# Sequence changes in a helical minibinder against a streptococcal bacteriocin immunity protein

## The starting design

The target was a bacteriocin immunity protein from Streptococcus, a member of a family that protects bacteria from antimicrobial peptides. The binder was an 89-residue helical minibinder. Both the structures and the verdicts on each change, whether for better, for worse or neither, came from computation and not from experiment.

Target sequence: MFKKKKNEFYNKVTEIYNNQELLLSDKLRDELLKAIKGFQKGDRISYLAYRLFPYVLEETFSKPNKDLKEFKRYLEKVRWKYYFGEILGLAFMRN

Starting binder sequence: SEKTEKIIKAIGFYAYVLEKSPFYEQKIILEAFLEVIEEIEEEGGGEELKELKREFAEVTIPLLIEVAKKEPDKKKEAEKLIKELKKFL

A model of the two together, with the target as the first chain:
Amino acid sequence: MFKKKKNEFYNKVTEIYNNQELLLSDKLRDELLKAIKGFQKGDRISYLAYRLFPYVLEETFSKPNKDLKEFKRYLEKVRWKYYFGEILGLAFMRN
Amino acid sequence: SEKTEKIIKAIGFYAYVLEKSPFYEQKIILEAFLEVIEEIEEEGGGEELKELKREFAEVTIPLLIEVAKKEPDKKKEAEKLIKELKKFL
């Protein structure tokens, strides 16, 4: 269940990272890469989303872009979703 | 039981952060919890899912009633959410 949904976070982060039309600042690109590497090492998605959010917020303020604003809204929700999901998921995944 | 303990822990933390948050953040938090519930439901969550849904609604509905009373511009949205959440009871 939650492993399958964890690929969504990874896919969305990599889509933003690889989107050359966004002209991301070097700082945000570095933080996105850190998040990709953190995900691959098994870091919690709630932690990764928490770390990313302020950089994405700053970038959307200075460079208005629909895709980046949607990614920001996704991160706001994902930090809570995966935190609650981590508490609950282990309990509901054991059979 | 581990499932019951995790439900109590998750609902307790949810209720705590919800109480400390303005409506904007409350909406984000409750929607995130609801998405977790929906994903568990898609996987066939069993009887413990019913308990989780009920407790989630019991925490969330009173807060939305207060929002509907105190914030007229949010009343319609809050009442719509209350209607949906009553299905969990």

In the predicted complex, the binder's first two helices lay against a long helix of the target and the segment that follows it. From helix 1, binder F13 and V17 met target W80, while A10 sat on target I87 and L88. From helix 2, binder A32 rested on target W80 and K81, F33 on F84 and L88, and V36 on K81 and G85. Around this largely nonpolar core, binder E35 formed salt bridges with target K77 and K81, and E39 formed one with K81. Helix 3 added L52, against target L88 and F92. Helix 4 made no listed contact. Each round below compared one variant with the best design at that point, called the reference.

## 1. A32W

The first round replaced the small A32, in the middle of helix 2, with tryptophan. The change was predicted to be severely damaging, and the reference stayed as it was. A32 had packed on target W80 and K81; with W32 the model no longer settled on a reliable placement of the binder. The likely reason is size, since a large aromatic ring had to fit where a methyl group had been.

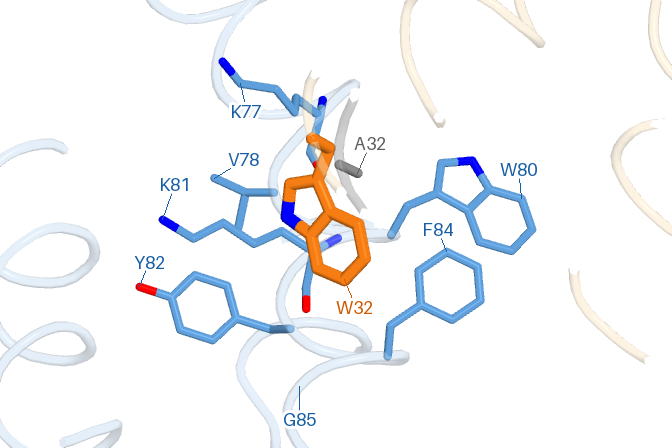
Close-up of A32W laid onto the earlier design's pose, with the old side chain in gray, the new one in orange and target residues K77, V78, W80, K81, Y82, F84 and G85 in blue. The close-ups each come from a single predicted structure, whose polar contacts are dashed; the text counts only contacts that most of the models share.

## 2. K9R + Y24T + A32K

This round combined K9R in helix 1 with Y24T and A32K in helix 2. The predicted effect was strongly negative, and the reference was kept. Before the changes, K9 lay on target I87, Y24 made only marginal contact with E76, and A32 sat on W80 and K81. Afterwards the binding pose was too uncertain to read. The longer chain at position 32 may have contributed, but the three changes were not separated.

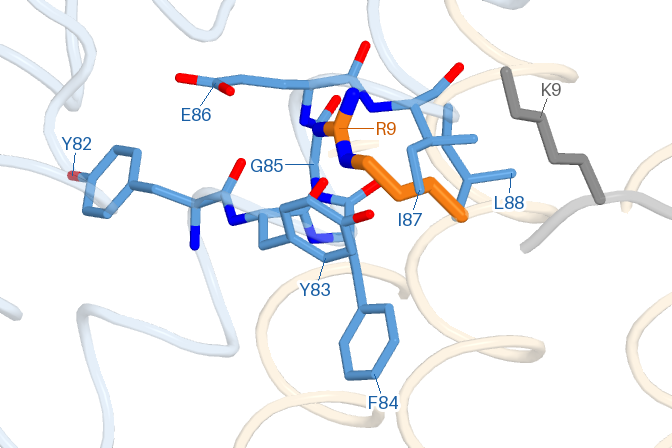
Close-up of K9R laid onto the earlier design's pose, with target residues Y82, Y83, F84, G85, E86, I87 and L88.

## 3. L52V

Here L52, the helix 3 residue resting on target L88 and F92, became valine. The change was predicted to be harmful, so it was not carried forward. V52 kept only a slight contact with L88 and lost F92. Nearby, binder A10 also lost L88, although I40 gained it. The shorter side chain probably left part of this nonpolar contact unfilled.

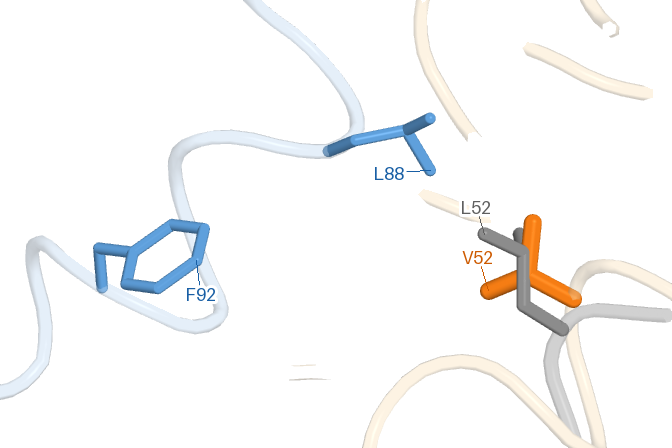
Close-up of L52V with target residues L88 and F92.

## 4. E2D + A10V + A32E

Two helix 1 changes, E2D and A10V, were joined by A32E in helix 2. Together they were predicted to be highly damaging, and the reference did not change. E2 had formed a salt bridge with target R94, A10 had packed on I87 and L88, and A32 on W80 and K81. None of these contacts could be traced in the variant, whose pose was unreliable. The acidic E32 would have faced a lysine, so favorable charge at least did not rescue the combination.

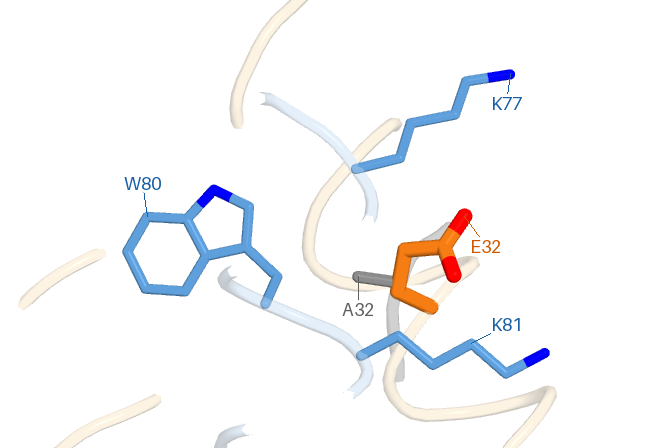
Close-up of A32E with target residues K77, W80 and K81.

## 5. E2H

At the start of helix 1, E2 was changed to histidine. This was predicted to be harmless, with no clear gain or loss, and the reference was left unchanged. The salt bridge between E2 and target R94 disappeared, and H2 found no lasting partner on the target. The inference is that this salt bridge contributed little to the predicted binding.

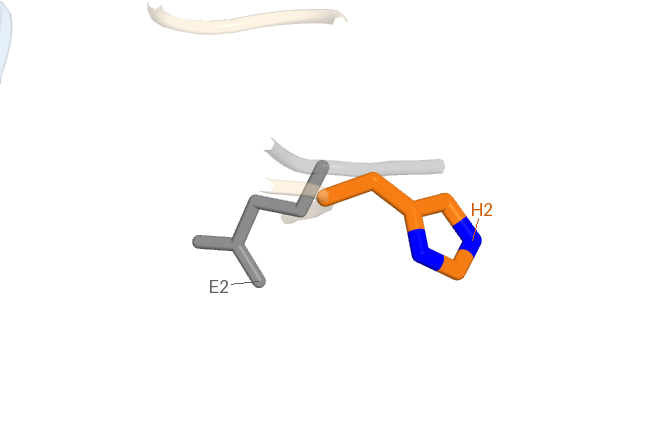
Close-up of E2H, the old binder laid onto the new pose, with no target residue near enough to be drawn.

## 6. V36I + E58K

V36I altered the face of helix 2, while E58K altered a helix 3 position away from the target. The pair was predicted to be advantageous and became the new reference. V36 had packed on target K81 and G85; I36 packed on K81 and F84. Residue 58 touched nothing on the target before or after. The larger nonpolar side chain at 36 offers a plausible reason, but the round did not isolate it from E58K. Some contacts were lost elsewhere, including that of binder F13 with target W80.

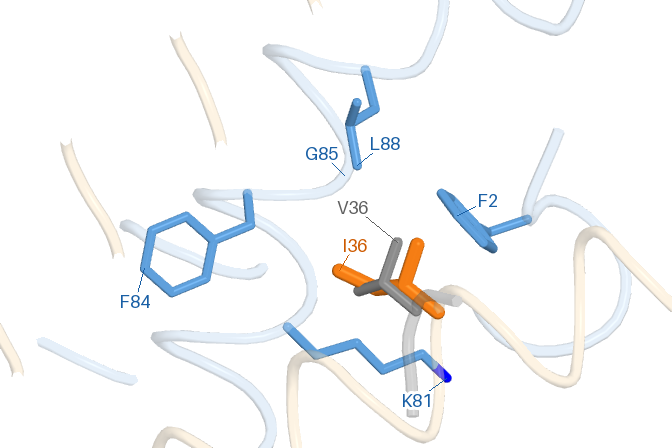
Close-up of V36I with target residues F2, K81, F84, G85 and L88.

## 7. F13L

F13, in helix 1, was replaced by leucine. The change was predicted to be helpful, and the reference now carried it. In the preceding reference F13 had packed on target I87; L13 instead met Y83 and F84. Neighboring residues also moved in: binder V17 gained F84, and E25 gained packing and a hydrogen bond with W80. A smaller, non-aromatic side chain may have let the surrounding residues approach more closely.

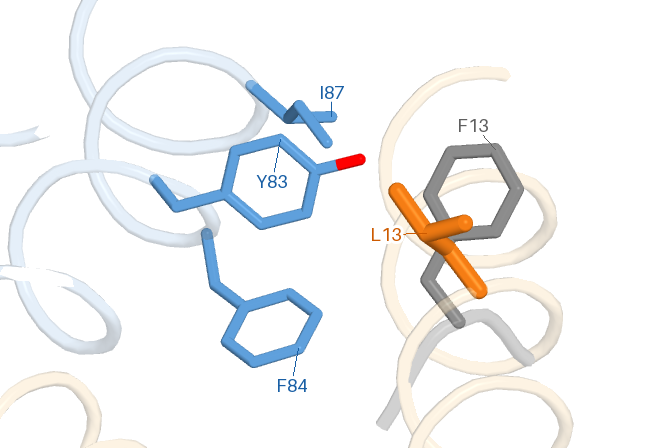
Close-up of F13L with target residues Y83, F84 and I87.

## 8. V17L + E71D

This round paired V17L in helix 1 with E71D in a loop. The predicted effect was negative, and both changes were dropped. Residue 17 packed on target W80 and F84 either way, and residue 71 reached no target residue in either form. Elsewhere, the hydrogen bond between binder E25 and target W80 was lost, as were contacts from K3 and K6 to A91. The contacts at the changed positions do not explain the result, and the two changes remain unseparated.

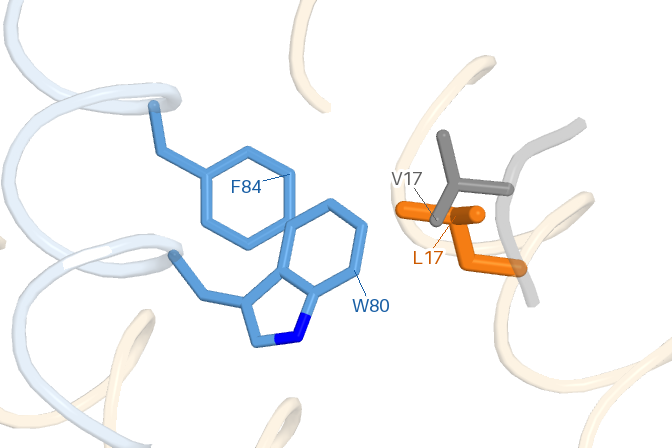
Close-up of V17L with target residues W80 and F84.

## 9. F88L

F88, near the end of helix 4, was changed to leucine. It was predicted to be tolerated, leaving binding essentially level, and the reference stayed in place. Neither side chain touched the target. Binder L13 lost its contacts with Y83 and F84, and V17 lost F84, yet the prediction barely responded. Position 88 thus appeared to matter little to the interface.

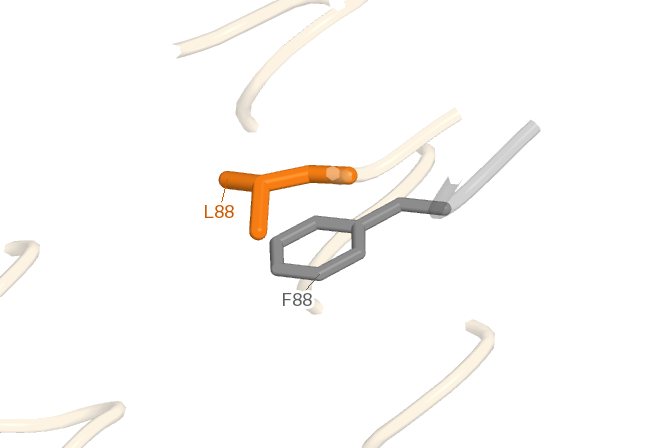
Close-up of F88L, with no target residue near enough to be drawn.

## 10. L52I

Position 52 was tested again, now with isoleucine. The change was predicted to be strongly harmful, and leucine was retained. I52 still packed on target L88 and F92, just as L52 had. Binder A10 lost L88, and K3 and K6 lost A91, while E39 gained F2 and I40 gained L88. Leucine and isoleucine are equally large and nonpolar, so neither bulk nor the direct contacts account for the size of the penalty.

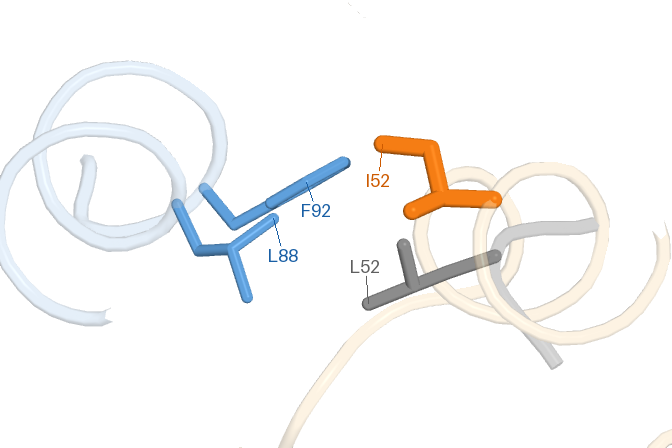
Close-up of L52I with target residues L88 and F92.

## 11. K3E + A32G + A78V

K3E in helix 1, A32G in helix 2 and A78V in helix 4 were introduced together. The combination was predicted to be advantageous and replaced the reference. K3 had packed on target A91 and hydrogen-bonded to its backbone; E3 made no steady contact. G32 retained only a light touch on K77 and K81, and residue 78 faced away from the target throughout. Binder I36 gained M93 and K6 gained L88, though E25 now lay near the like-charged E76. A smaller residue at 32 may have eased the packing, but no single change can be credited.

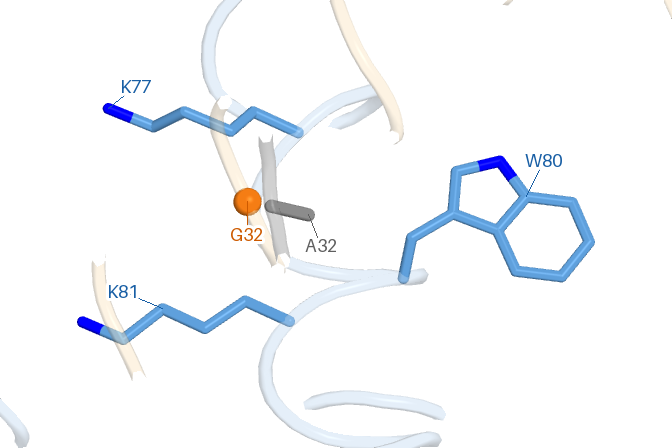
Close-up of A32G with target residues K77, W80 and K81.

## 12. I36F

Isoleucine 36 was replaced by phenylalanine. This was predicted to be severely harmful, and I36 remained in the reference. I36 had packed on target K81, F84 and M93; F36 turned to F84, G85 and L88. Binder K6 and K9 lost their contacts with L88 and I87. The aromatic ring was probably too bulky for this site, disturbing neighbors that the isoleucine had accommodated.

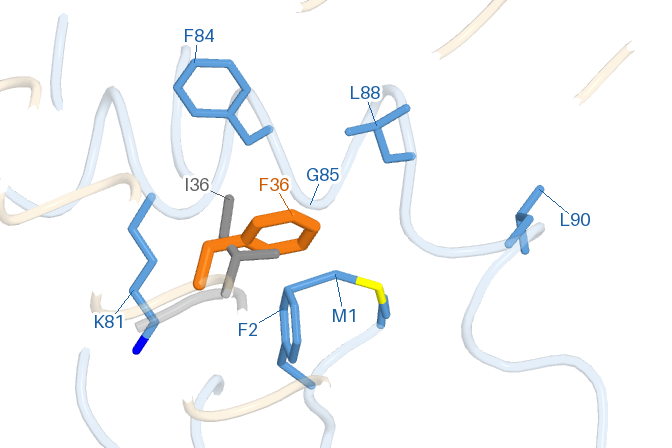
Close-up of I36F with target residues M1, F2, K81, F84, G85, L88 and L90.

## 13. Y14F + E39M

Y14F removed a hydroxyl group in helix 1, and E39M removed a negative charge in helix 2. The pair was predicted to be highly damaging and was not adopted. Y14 had packed on target F84, while E39 had packed on F92 and formed a salt bridge with K81. The variant's placement was too uncertain to show what replaced these contacts. Loss of the charge opposite K81 is a reasonable suspect, although Y14F was not ruled out.

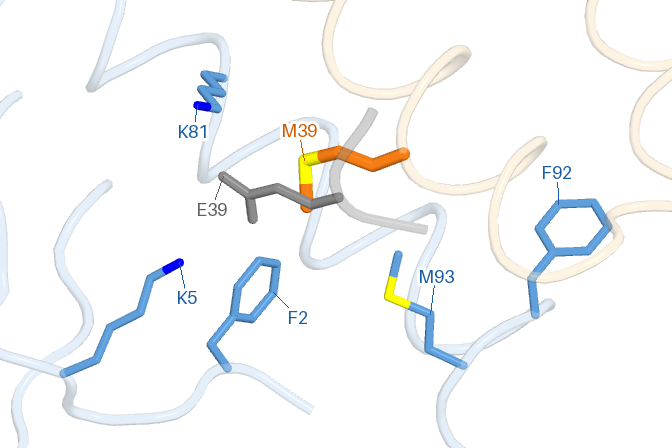
Close-up of E39M with target residues F2, K5, K81, F92 and M93.

## 14. I7M + I29N + E39K

This round joined I7M in helix 1 to I29N and E39K in helix 2. The predicted effect was strongly negative, and the reference was unaltered. I7 had only grazed target L88, I29 had packed on W80, and E39 had paired with K81. Once more the model gave no dependable pose. E39K would have set a positive charge near target K81, a likely source of repulsion, but its share cannot be separated from that of the other two changes.

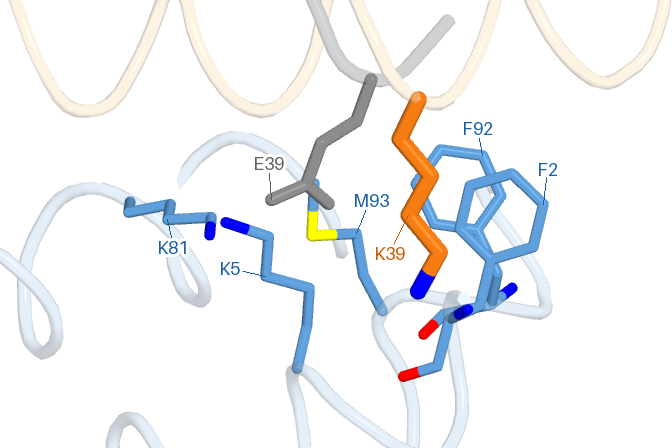
Close-up of E39K laid onto the earlier design's pose, with target residues F2, K5, K81, F92 and M93.

## 15. I29V + G32A

I29V trimmed a nonpolar side chain in helix 2, and G32A restored the original alanine. Together they were predicted to be damaging, so I29 and G32 were kept. The direct contacts had in fact increased: V29 packed on target W80 and F84, against W80 alone for I29, and A32 packed on K77, W80 and K81, where G32 had made only light contact. The contacts therefore do not explain the loss, and neither change was isolated.

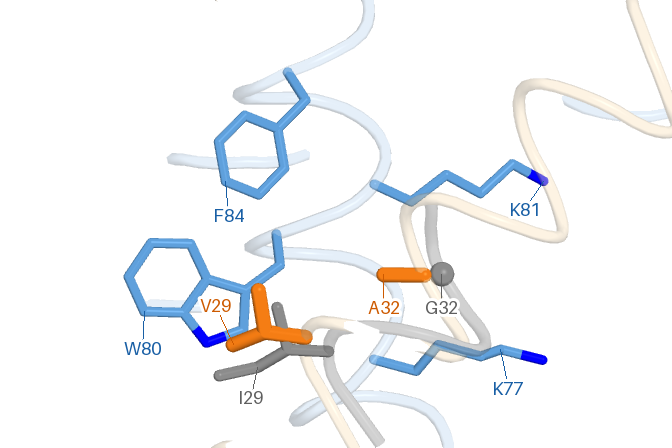
Close-up of G32A and I29V with target residues K77, W80, K81 and F84.

## 16. L13M + E35A + L52I

L13M in helix 1, E35A in helix 2 and L52I in helix 3 were tried at once. They were predicted to be severely harmful, and none entered the reference. L13 had made light contact with target Y83, F84 and I87, L52 had packed on L88, and E35 had formed salt bridges with K77 and K81. The resulting pose could not be trusted. E35A removed a negative charge facing two lysines, which probably hurt, but L52I had already looked harmful by itself in an earlier reference.

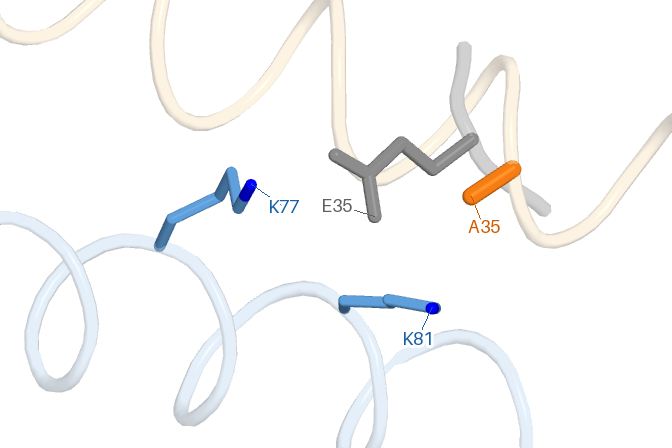
Close-up of E35A laid onto the earlier design's pose, with target residues K77 and K81.

## 17. K9V + E39Q + E42L

K9V in helix 1 accompanied E39Q and E42L in helix 2. The set was predicted to be strongly damaging, and the reference stood. V9 still packed on target I87, as K9 had. Q39 kept F92 but lost the salt bridge with K81, and L42 gave up a marginal contact with M1. Loss of the charge at position 39 is the clearest chemical difference, though the other changes may have contributed.

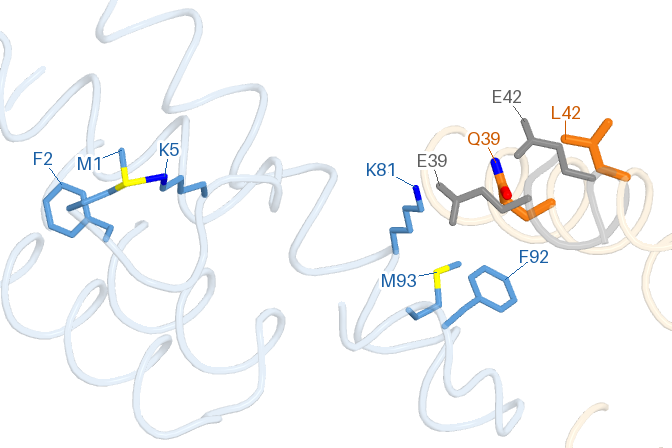
Close-up of E39Q and E42L with target residues M1, F2, K5, K81, F92 and M93.

## The final design

The best design was the reference established in round 11. It differed from the start by K3E, F13L, A32G, V36I, E58K and A78V, and was predicted to be a far better binder.

Final binder sequence: SEETEKIIKAIGLYAYVLEKSPFYEQKIILEGFLEIIEEIEEEGGGEELKELKREFAKVTIPLLIEVAKKEPDKKKEVEKLIKELKKFL

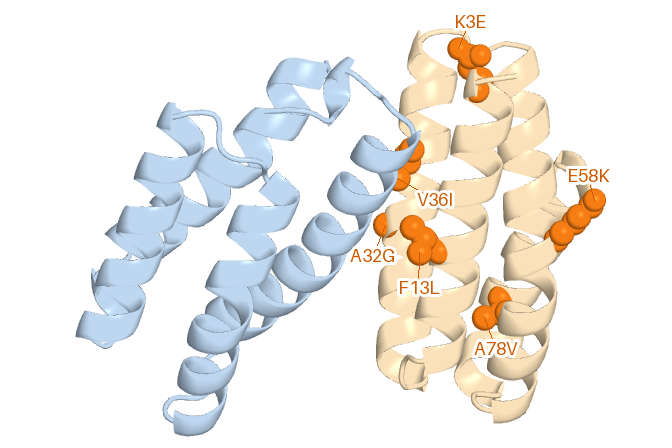
The whole final complex, with the target in pale blue, the binder in pale orange and the side chains that differ from the start shown as orange spheres.

## What this target wants from a binder

The predictions favored a nonpolar core ringed by acidic residues. In the final model, binder V17 and I29 packed on target W80, F33 on F84, I36 on K81, F84 and M93, and L52 on L88. These positions call for nonpolar side chains of fitted size, not simply larger ones. Leucine was preferred to phenylalanine at 13. At 36, isoleucine came in with a helpful pair, whereas phenylalanine alone was strongly harmful. At 52, leucine was favored over both valine and isoleucine, for reasons the contacts only partly reveal.

Position 32, facing target W80 and K81, appeared to need a very small residue. Tryptophan alone was severely damaging, and the combinations containing lysine or glutamate also failed. Glycine arrived in a helpful combination and the return to alanine in a harmful one, so the preference for glycine remains tentative.

Opposite target K77 and K81, the predictions favored keeping glutamate at 35 and 39. Every combination that replaced either one was strongly harmful, although neither position was tested alone. Acidic residues were not equally valuable everywhere: losing the salt bridge from E2 to target R94 made no clear difference. Position 88, away from the interface, also tolerated change.

For a new binder, the predictions favor closely fitted aliphatic side chains along W80, F84 and L88, a very small residue where helix 2 crosses W80 and K81, and negative charge beside the lysines. They advise against large aromatics at positions 32 and 36, and suggest caution about removing the acidic residues at 35 and 39.